The target is a Bacillota protein annotated as dinitrogenase iron-molybdenum cofactor, possibly one domain of it: MMKIAVAAEGDKVSLHFGKCPEFRVFHVEGGKVQALETLRNPGDEPGAIPDFLAEHGVSVVIAGGMGPRAEKLLKDSGIQVVTGVLGPVEDIVKSYLEGSL

The starting binder is a nanobody of 124 residues: QVQLVESGGGLVQAGDSLRLACAASGIIFSLSSMGWFRQAPGKEREYIARIGYIGLRQYYADSVKGRYTISRDNAKNTAYLQMNSLKPEDTANYYCAARVPVRDGNTTYLEQYWGQGTQVTVSS

Computed backbone of the complex, before any changes:
Amino acid sequence: MMKIAVAAEGDKVSLHFGKCPEFRVFHVEGGKVQALETLRNPGDEPGAIPDFLAEHGVSVVIAGGMGPRAEKLLKDSGIQVVTGVLGPVEDIVKSYLEGSL
Amino acid sequence: QVQLVESGGGLVQAGDSLRLACAASGIIFSLSSMGWFRQAPGKEREYIARIGYIGLRQYYADSVKGRYTISRDNAKNTAYLQMNSLKPEDTANYYCAARVPVRDGNTTYLEQYWGQGTQVTVSS
């Protein structure tokens, strides 16, 4: 079971990892989405978002953009980071799982 | 019932050190993020430091970096704030905070609990 967290603004990938309202978390097994859940952005305290995602067992984070401090904290926690993507959350997750990101 | 009880505050002189303690009950302490905030009279509450429970990463506000150290003792359900080289500007009521995951349906968020505070006064 793998957890992919997408920084989300409505149905679209957010441009801003730290300011997005929520993270949509896709539970994936065998390349198939098995469940969805939501993590509400825990706020702007230093390290709060990366720690929250790591504590939740997230394996991959996808966002439009991310600052270098957040990226380092996520990578130090063993989380794969994907940035520079835009579009509908479900399309981006599908592309990631197909290996086309 | 969650309770956070701070202790160790007092009146000291500039350059002195103090160690604050925050004893927690009613939470699973080993799975909670612990933090310290302060509020001086007439000012907004200010974030000071936070310590996580996975990897024990420590974070500090720029105003106290290098002078304050946050730590935790999970066996005692207690978080600490070591404050060195105190300045009159550090005078404030210091609050312990705990952040605990809460699930509501398919959404998880962090709920924050506060202590009552302990006063630190630094005279010049």

We number each chain sequentially, with no antibody numbering scheme. The site on the target includes a strand from L36 to R40, a loop carrying P42, E45, P46 and G47, and helices presenting D51, F52, E55, H56, L73 and S77. The nanobody's CDR3 runs along the strand, while its CDR2 faces the loop and helices. All the structures and outcomes here are model predictions, and experiments might tell a different story.

Each mutant is compared with the parent sequence, meaning the best design so far. Swaps are always in the binder, and the residues they touch belong to the target.

We begin in CDR2 with Y to F at position 59. The tyrosine lies against the target's P46, G47, D51 and L73 and hydrogen-bonds to D51. The mutant ranks about level, so the parent stays. Phenylalanine keeps the same neighbours without the hydrogen bond, which suggests that the ring matters more than the hydroxyl.

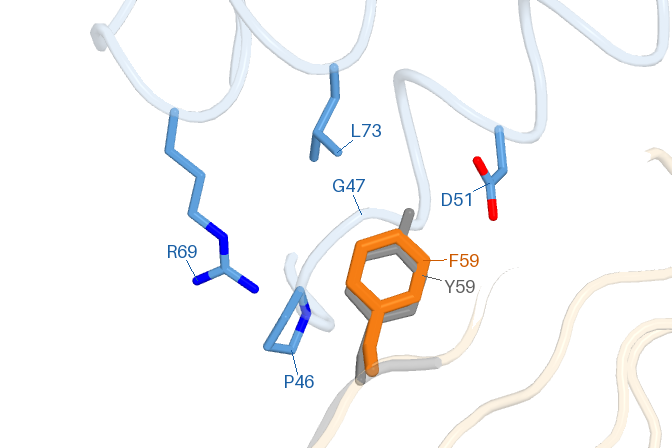
Y to F at position 59 beside P46, G47, D51, R69 and L73, with the old side chain gray, the new one orange and the target's residues blue. The close-ups each come from a single predicted structure, whose polar contacts are dashed; only those that persist from model to model count as bonds in the text.

Now take Y to R at position 59 with R to L at position 99. The tyrosine covers that same patch, and R99, in CDR3, touches the target's P42, hydrogen-bonds to its backbone and forms a salt bridge with E45. The modelled interaction gets much weaker. R59 makes a salt bridge with D51 but gives up the ring's packing, L99 finds no lasting partner, and the binder's R57 stops resting on L73. A new charge pair apparently cannot cover those losses.

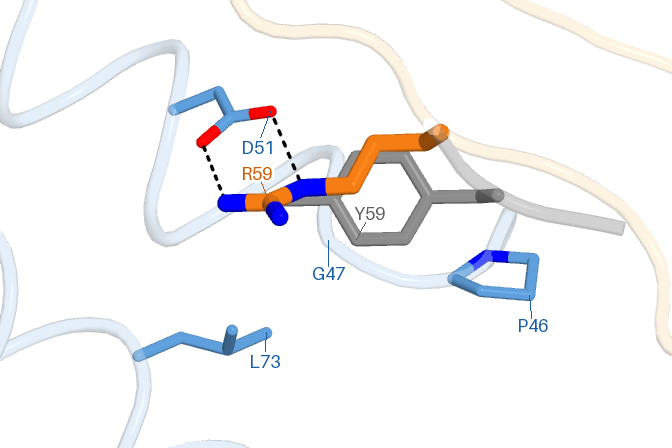
Y to R at position 59, with target residues P46, G47, D51 and L73.

The next mutant combines G to L at position 55 and T to I at position 108. The glycine has no stable contact, while the threonine pairs its backbone with the target's T38 and R40 and sits against L39 and F52. This is predicted to strengthen binding, and it becomes the parent sequence. L55 brushes D51, A54, E55 and S77, and I108 keeps the threonine's contacts. Isoleucine plausibly suits those greasy neighbours better, but either swap could be responsible.

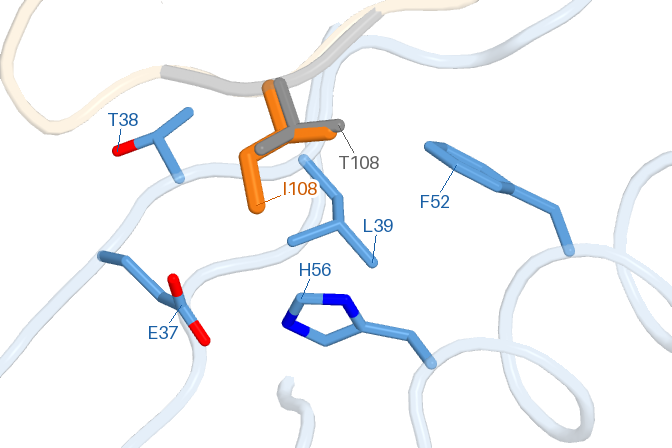
T to I at position 108, with target residues E37, T38, L39, F52 and H56.

Consider Y to H at position 59 with T to A at position 107. The tyrosine spans the target's P46 to L73 patch, and the threonine leans on T38. By the model, this mutant is less likely to bind. Yet histidine keeps the ring contacts and hydrogen-bonds to both D51 and the P46 backbone, and the binder's D104 gains a salt bridge with R40. A107 only grazes T38 and R40. The cost may lie there, or in a smaller, more polar ring at 59.

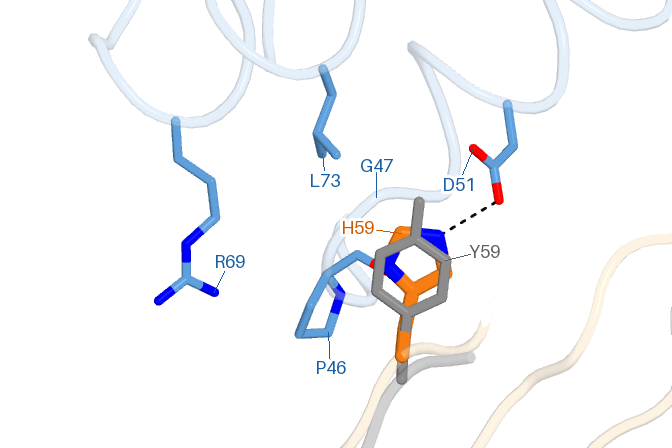
Y to H at position 59, with target residues P46, G47, D51, R69 and L73.

Then comes Y to W at position 59 with Y to L at position 109. The first tyrosine covers the target's P46, G47, D51 and L73, and the second rests on R40. This mutant ranks far lower. L109 still meets R40, but W59 holds only P46, and the binder's R50 loses its salt bridge with E45. The larger ring may fit poorly, though the two swaps are not separated here.

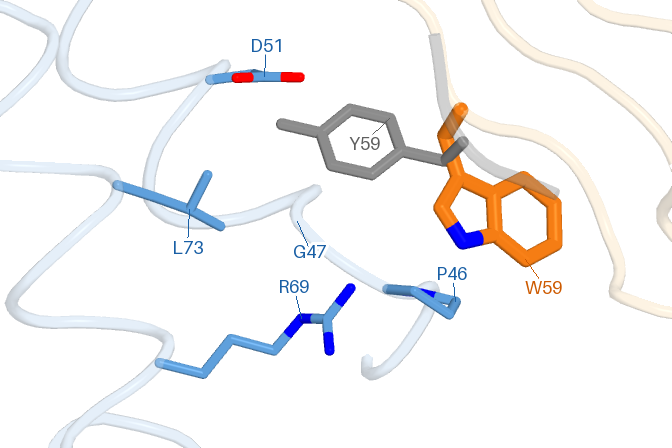
Y to W at position 59, with target residues P46, G47, D51, R69 and L73.

We turn to Y to G at position 53, where the tyrosine lies against the target's E55 and hydrogen-bonds to it through its own backbone. The modelled interaction gets stronger, and we carry this swap forward. G53 hardly reaches E55, but the binder's L55 now settles against that glutamate and makes a backbone hydrogen bond to it. Glycine probably gives CDR2 the room or flexibility to sit differently on the helix.

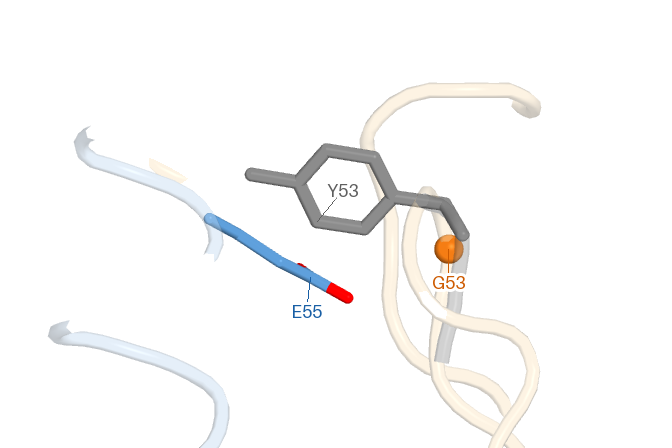
Y to G at position 53, with target residue E55.

What about L to H at position 55? The leucine now contacts the target's D51 and E55, with that backbone bond to E55. The swap is predicted to weaken binding. Histidine rests on A54 instead, the bond to E55 passes to the binder's G53, and Y59 loses touch with the target's L73. The polar ring seems unable to take the leucine's seat.

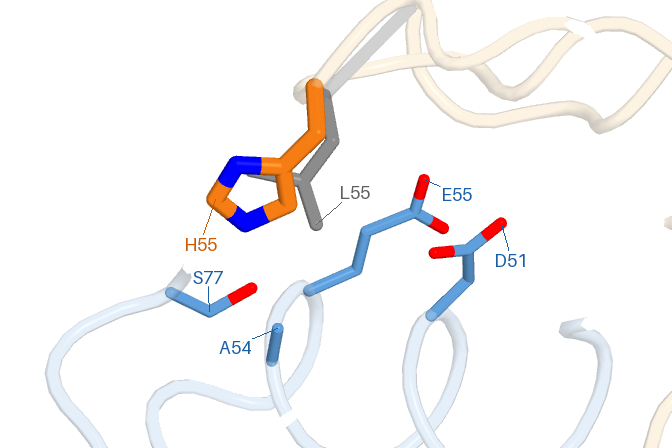
L to H at position 55, with target residues D51, A54, E55 and S77.

In CDR3, we pair R to S at position 99 with D to E at position 104. The arginine engages the target's P42 and E45, and the aspartate has no regular partner. Predicted binding is essentially unchanged, and the parent stands. Neither new residue holds a contact, and the binder's R50 loses its bridge to E45 too. Those exposed charge pairs may be worth little, since water competes for them.

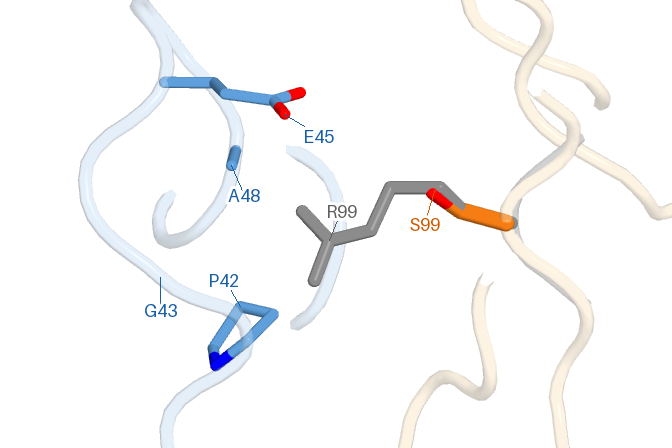
R to S at position 99, with target residues P42, G43, E45 and A48.

Next is L to G at position 55, where the leucine lies along the target's D51 and E55. The mutant ranks lower. Glycine makes no lasting contact, although the binder's G53 picks up the bond to E55 and R50 leans on E45. Together with the histidine result, this suggests that L55 contributes in its own right, at least with glycine at 53.

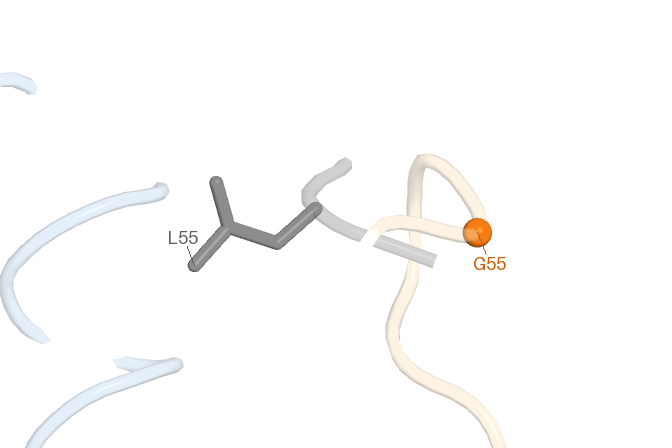
L to G at position 55, with the old binder laid onto the new pose and no target residue close enough to draw.

Now try R to L at position 57. This arginine forms a salt bridge with the target's D51, lies against L73, and hydrogen-bonds to S77 and the L73 backbone. The model finds the mutant much less likely to bind. Leucine merely skims D51, A54 and S77. The binder's R50 lets go of E45 and A48, and Y59 loses its bond to D51, with only some new packing elsewhere in return. The arginine's polar network likely steadies its neighbours as well.

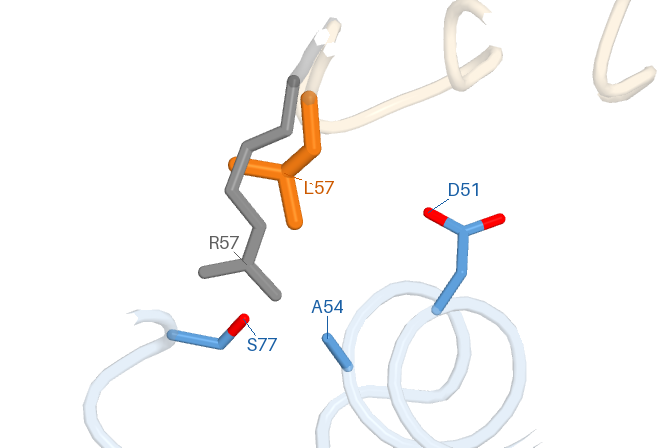
R to L at position 57, with the old binder laid onto the new pose and target residues D51, A54 and S77.

Take I to V at position 108. The isoleucine pairs its backbone with the target's T38 and R40 and nestles against L39, F52 and H56. The ranking hardly moves, so isoleucine stays. Valine misses H56 but keeps the rest, suggesting that the extra reach is optional.

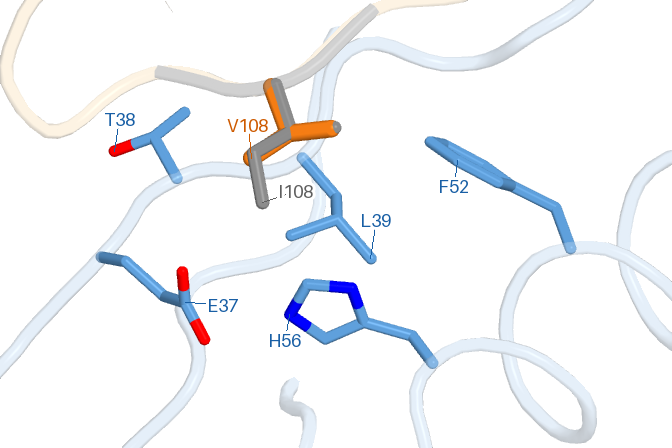
I to V at position 108, with target residues E37, T38, L39, F52 and H56.

Another mutant joins R to D at position 99 with I to L at position 108. The arginine meets the target's P42 and E45, and the isoleucine occupies the L39, F52 and H56 patch. The modelled interaction holds about steady, and neither swap is kept. Leucine reproduces the isoleucine's contacts. D99 puts a negative charge near E45, which trades its bridge to the binder's R50 for contact with F37. That even this is tolerated argues that charge pairing with E45 matters little.

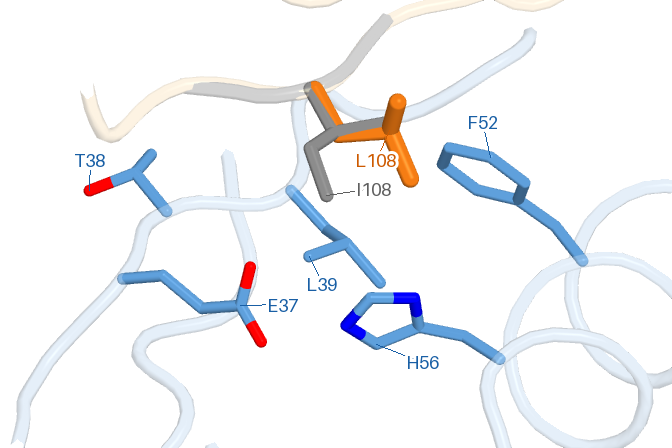
I to L at position 108, with target residues E37, T38, L39, F52 and H56.

Nearby we have N to L at position 106, whose backbone hydrogen-bonds to the backbone of the target's T38. This ranks alongside the parent without replacing it. The bond survives, as we might expect when no side chain is involved, though the binder's T107 slips off T38.

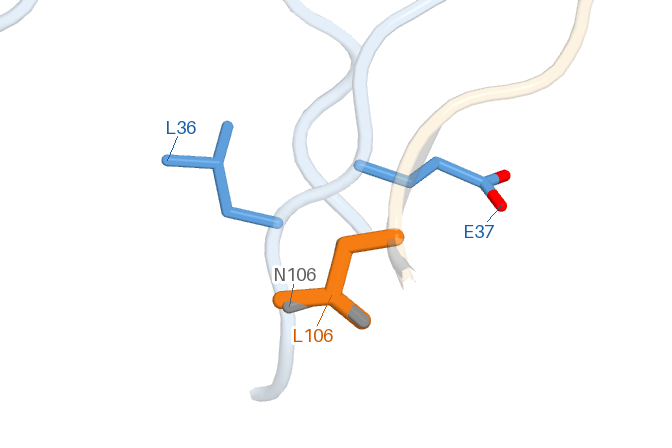
N to L at position 106, with target residues L36 and E37.

Now combine R to K at position 57 and I to Y at position 108. The arginine ties together the target's D51, L73 and S77, while the isoleucine sits on L39, F52 and H56. The pair is predicted to weaken binding sharply. Lysine keeps D51 and S77 but loses L73, and the binder's R50 and I54 lose their bonds to E45 and E55 respectively. Y108 retains the isoleucine's contacts. Lysine may lack the broad, multiply bonding tip needed here, although tyrosine's bulk could also contribute.

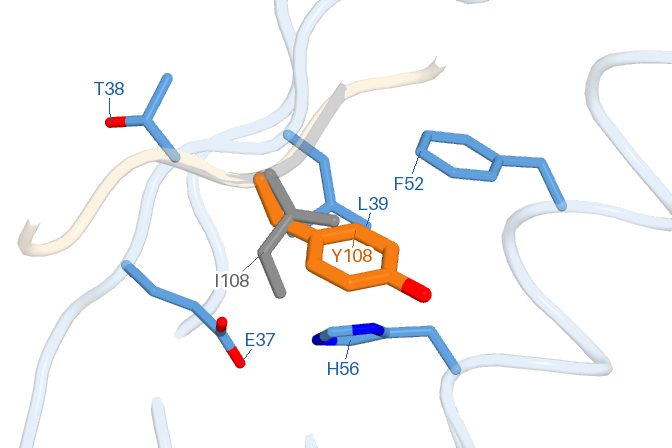
I to Y at position 108, with target residues E37, T38, L39, F52 and H56.

We also test R to G at position 57 with Q to R at position 112. The arginine holds the target's D51, L73 and S77, and the glutamine just grazes E45. The modelled interaction becomes far weaker. G57 has no lasting contact, the binder's R50 releases E45 and A48, and Y59 leaves G47. R112 does form a salt bridge with E45, but a positive charge there apparently cannot stand in for R57.

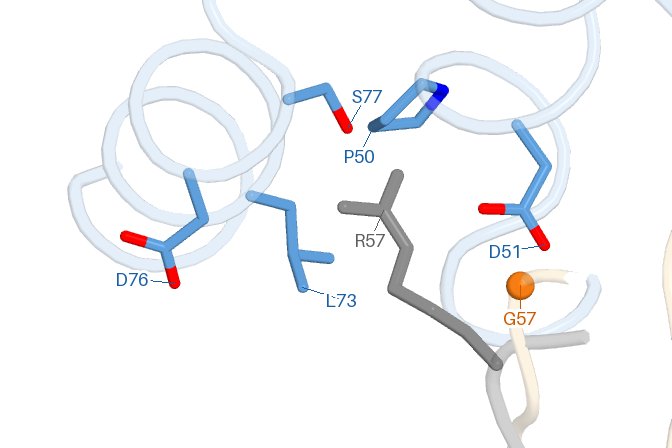
R to G at position 57, with target residues P50, D51, L73, D76 and S77.

Along the strand, consider T to E at position 107, where the threonine rests on the target's T38. Predicted binding stays much the same, and so does the parent. Glutamate exchanges that contact for a salt bridge with R40, seemingly an even trade.

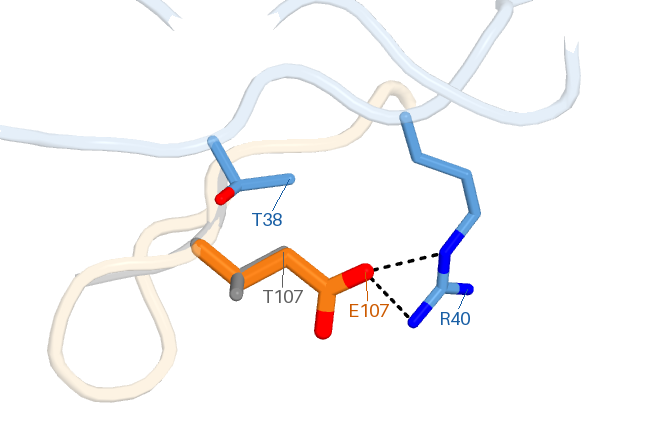
T to E at position 107, with target residues T38 and R40.

Here is Y to W at position 59 on its own, replacing the ring that spans the target's P46, G47, D51 and L73. The mutant is less likely to bind, by the model. Tryptophan again keeps only P46, and the binder's R50 loses its bonds to E45 and the G47 backbone. With the swap isolated, we can more safely infer that the double ring is a poor fit.

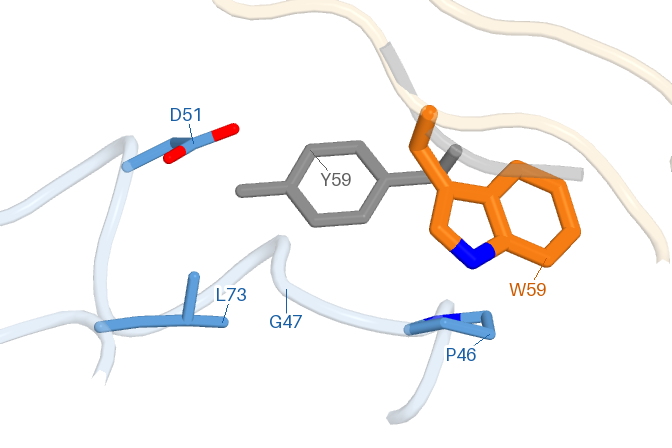
Y to W at position 59, with target residues P46, G47, D51 and L73.

Then we make L to F at position 110, where the leucine contacts the target's P42 and F52. It ranks about equal and is not carried forward. Phenylalanine also reaches L39 and N41, while the binder's R50 loses its bridge to E45. Either hydrophobic side chain appears adequate.

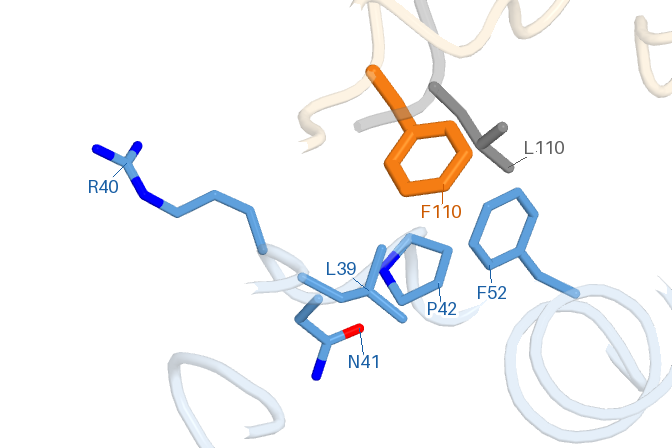
L to F at position 110, with target residues L39, R40, N41, P42 and F52.

Back in CDR2, take G to S at position 52, where the glycine scarcely meets the target's E55. This is predicted to strengthen binding, giving us a new parent sequence. Serine tucks against D51 and hydrogen-bonds to E55, and the binder's R50 now lies against E45. A small hydroxyl side chain probably fills a gap while giving the glutamate a partner.

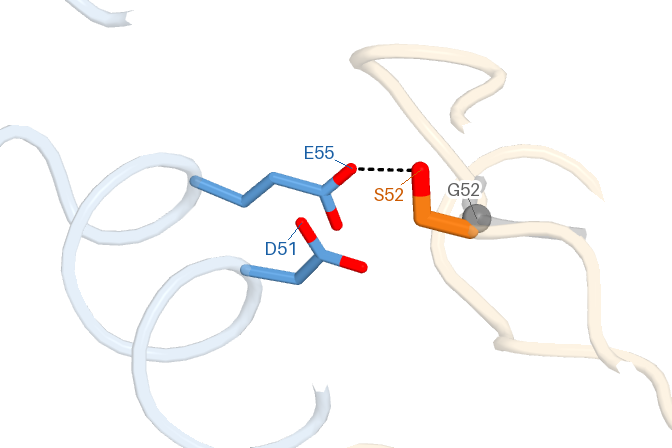
G to S at position 52, with target residues D51 and E55.

That mutant is the best design overall. It carries S52, G53, L55 and I108, ranks far above the start, and has a confidently predicted interface. Its sequence is: QVQLVESGGGLVQAGDSLRLACAASGIIFSLSSMGWFRQAPGKEREYIARISGILLRQYYADSVKGRYTISRDNAKNTAYLQMNSLKPEDTANYYCAARVPVRDGNTIYLEQYWGQGTQVTVSS

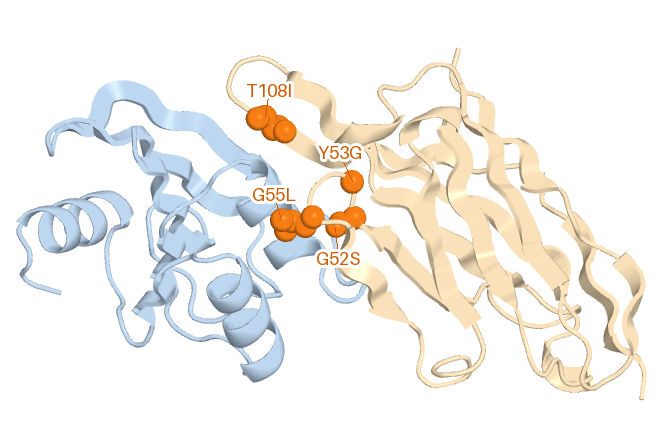
The whole final complex, with the target pale blue, the binder pale orange and the side chains that differ from the start as orange spheres.

So what does this target want? The predictions favor a CDR2 fitted closely around the target's D51 and E55. That means arginine at binder position 57, linking D51 to L73 and S77, and a six-membered aromatic ring at 59, either tyrosine or phenylalanine. They also favor serine at 52, glycine at 53 and leucine at 55. The binder's R50 bonds to D51 and the loop backbone, though no swap tests it.

In CDR3, the predictions favor keeping the backbone pairing of positions 106 and 108 with the target's strand, with an aliphatic side chain at 108 and leucine or phenylalanine at 110 against the target's F52. Positions 99, 106 and 107 look more forgiving, and extra salt bridges at the edges bring no evident predicted gain. The changes to avoid, by the model, are replacing R57, putting tryptophan at 59, and exchanging L55 for glycine or histidine, while arginine and histidine at 59 remain suspect from paired swaps.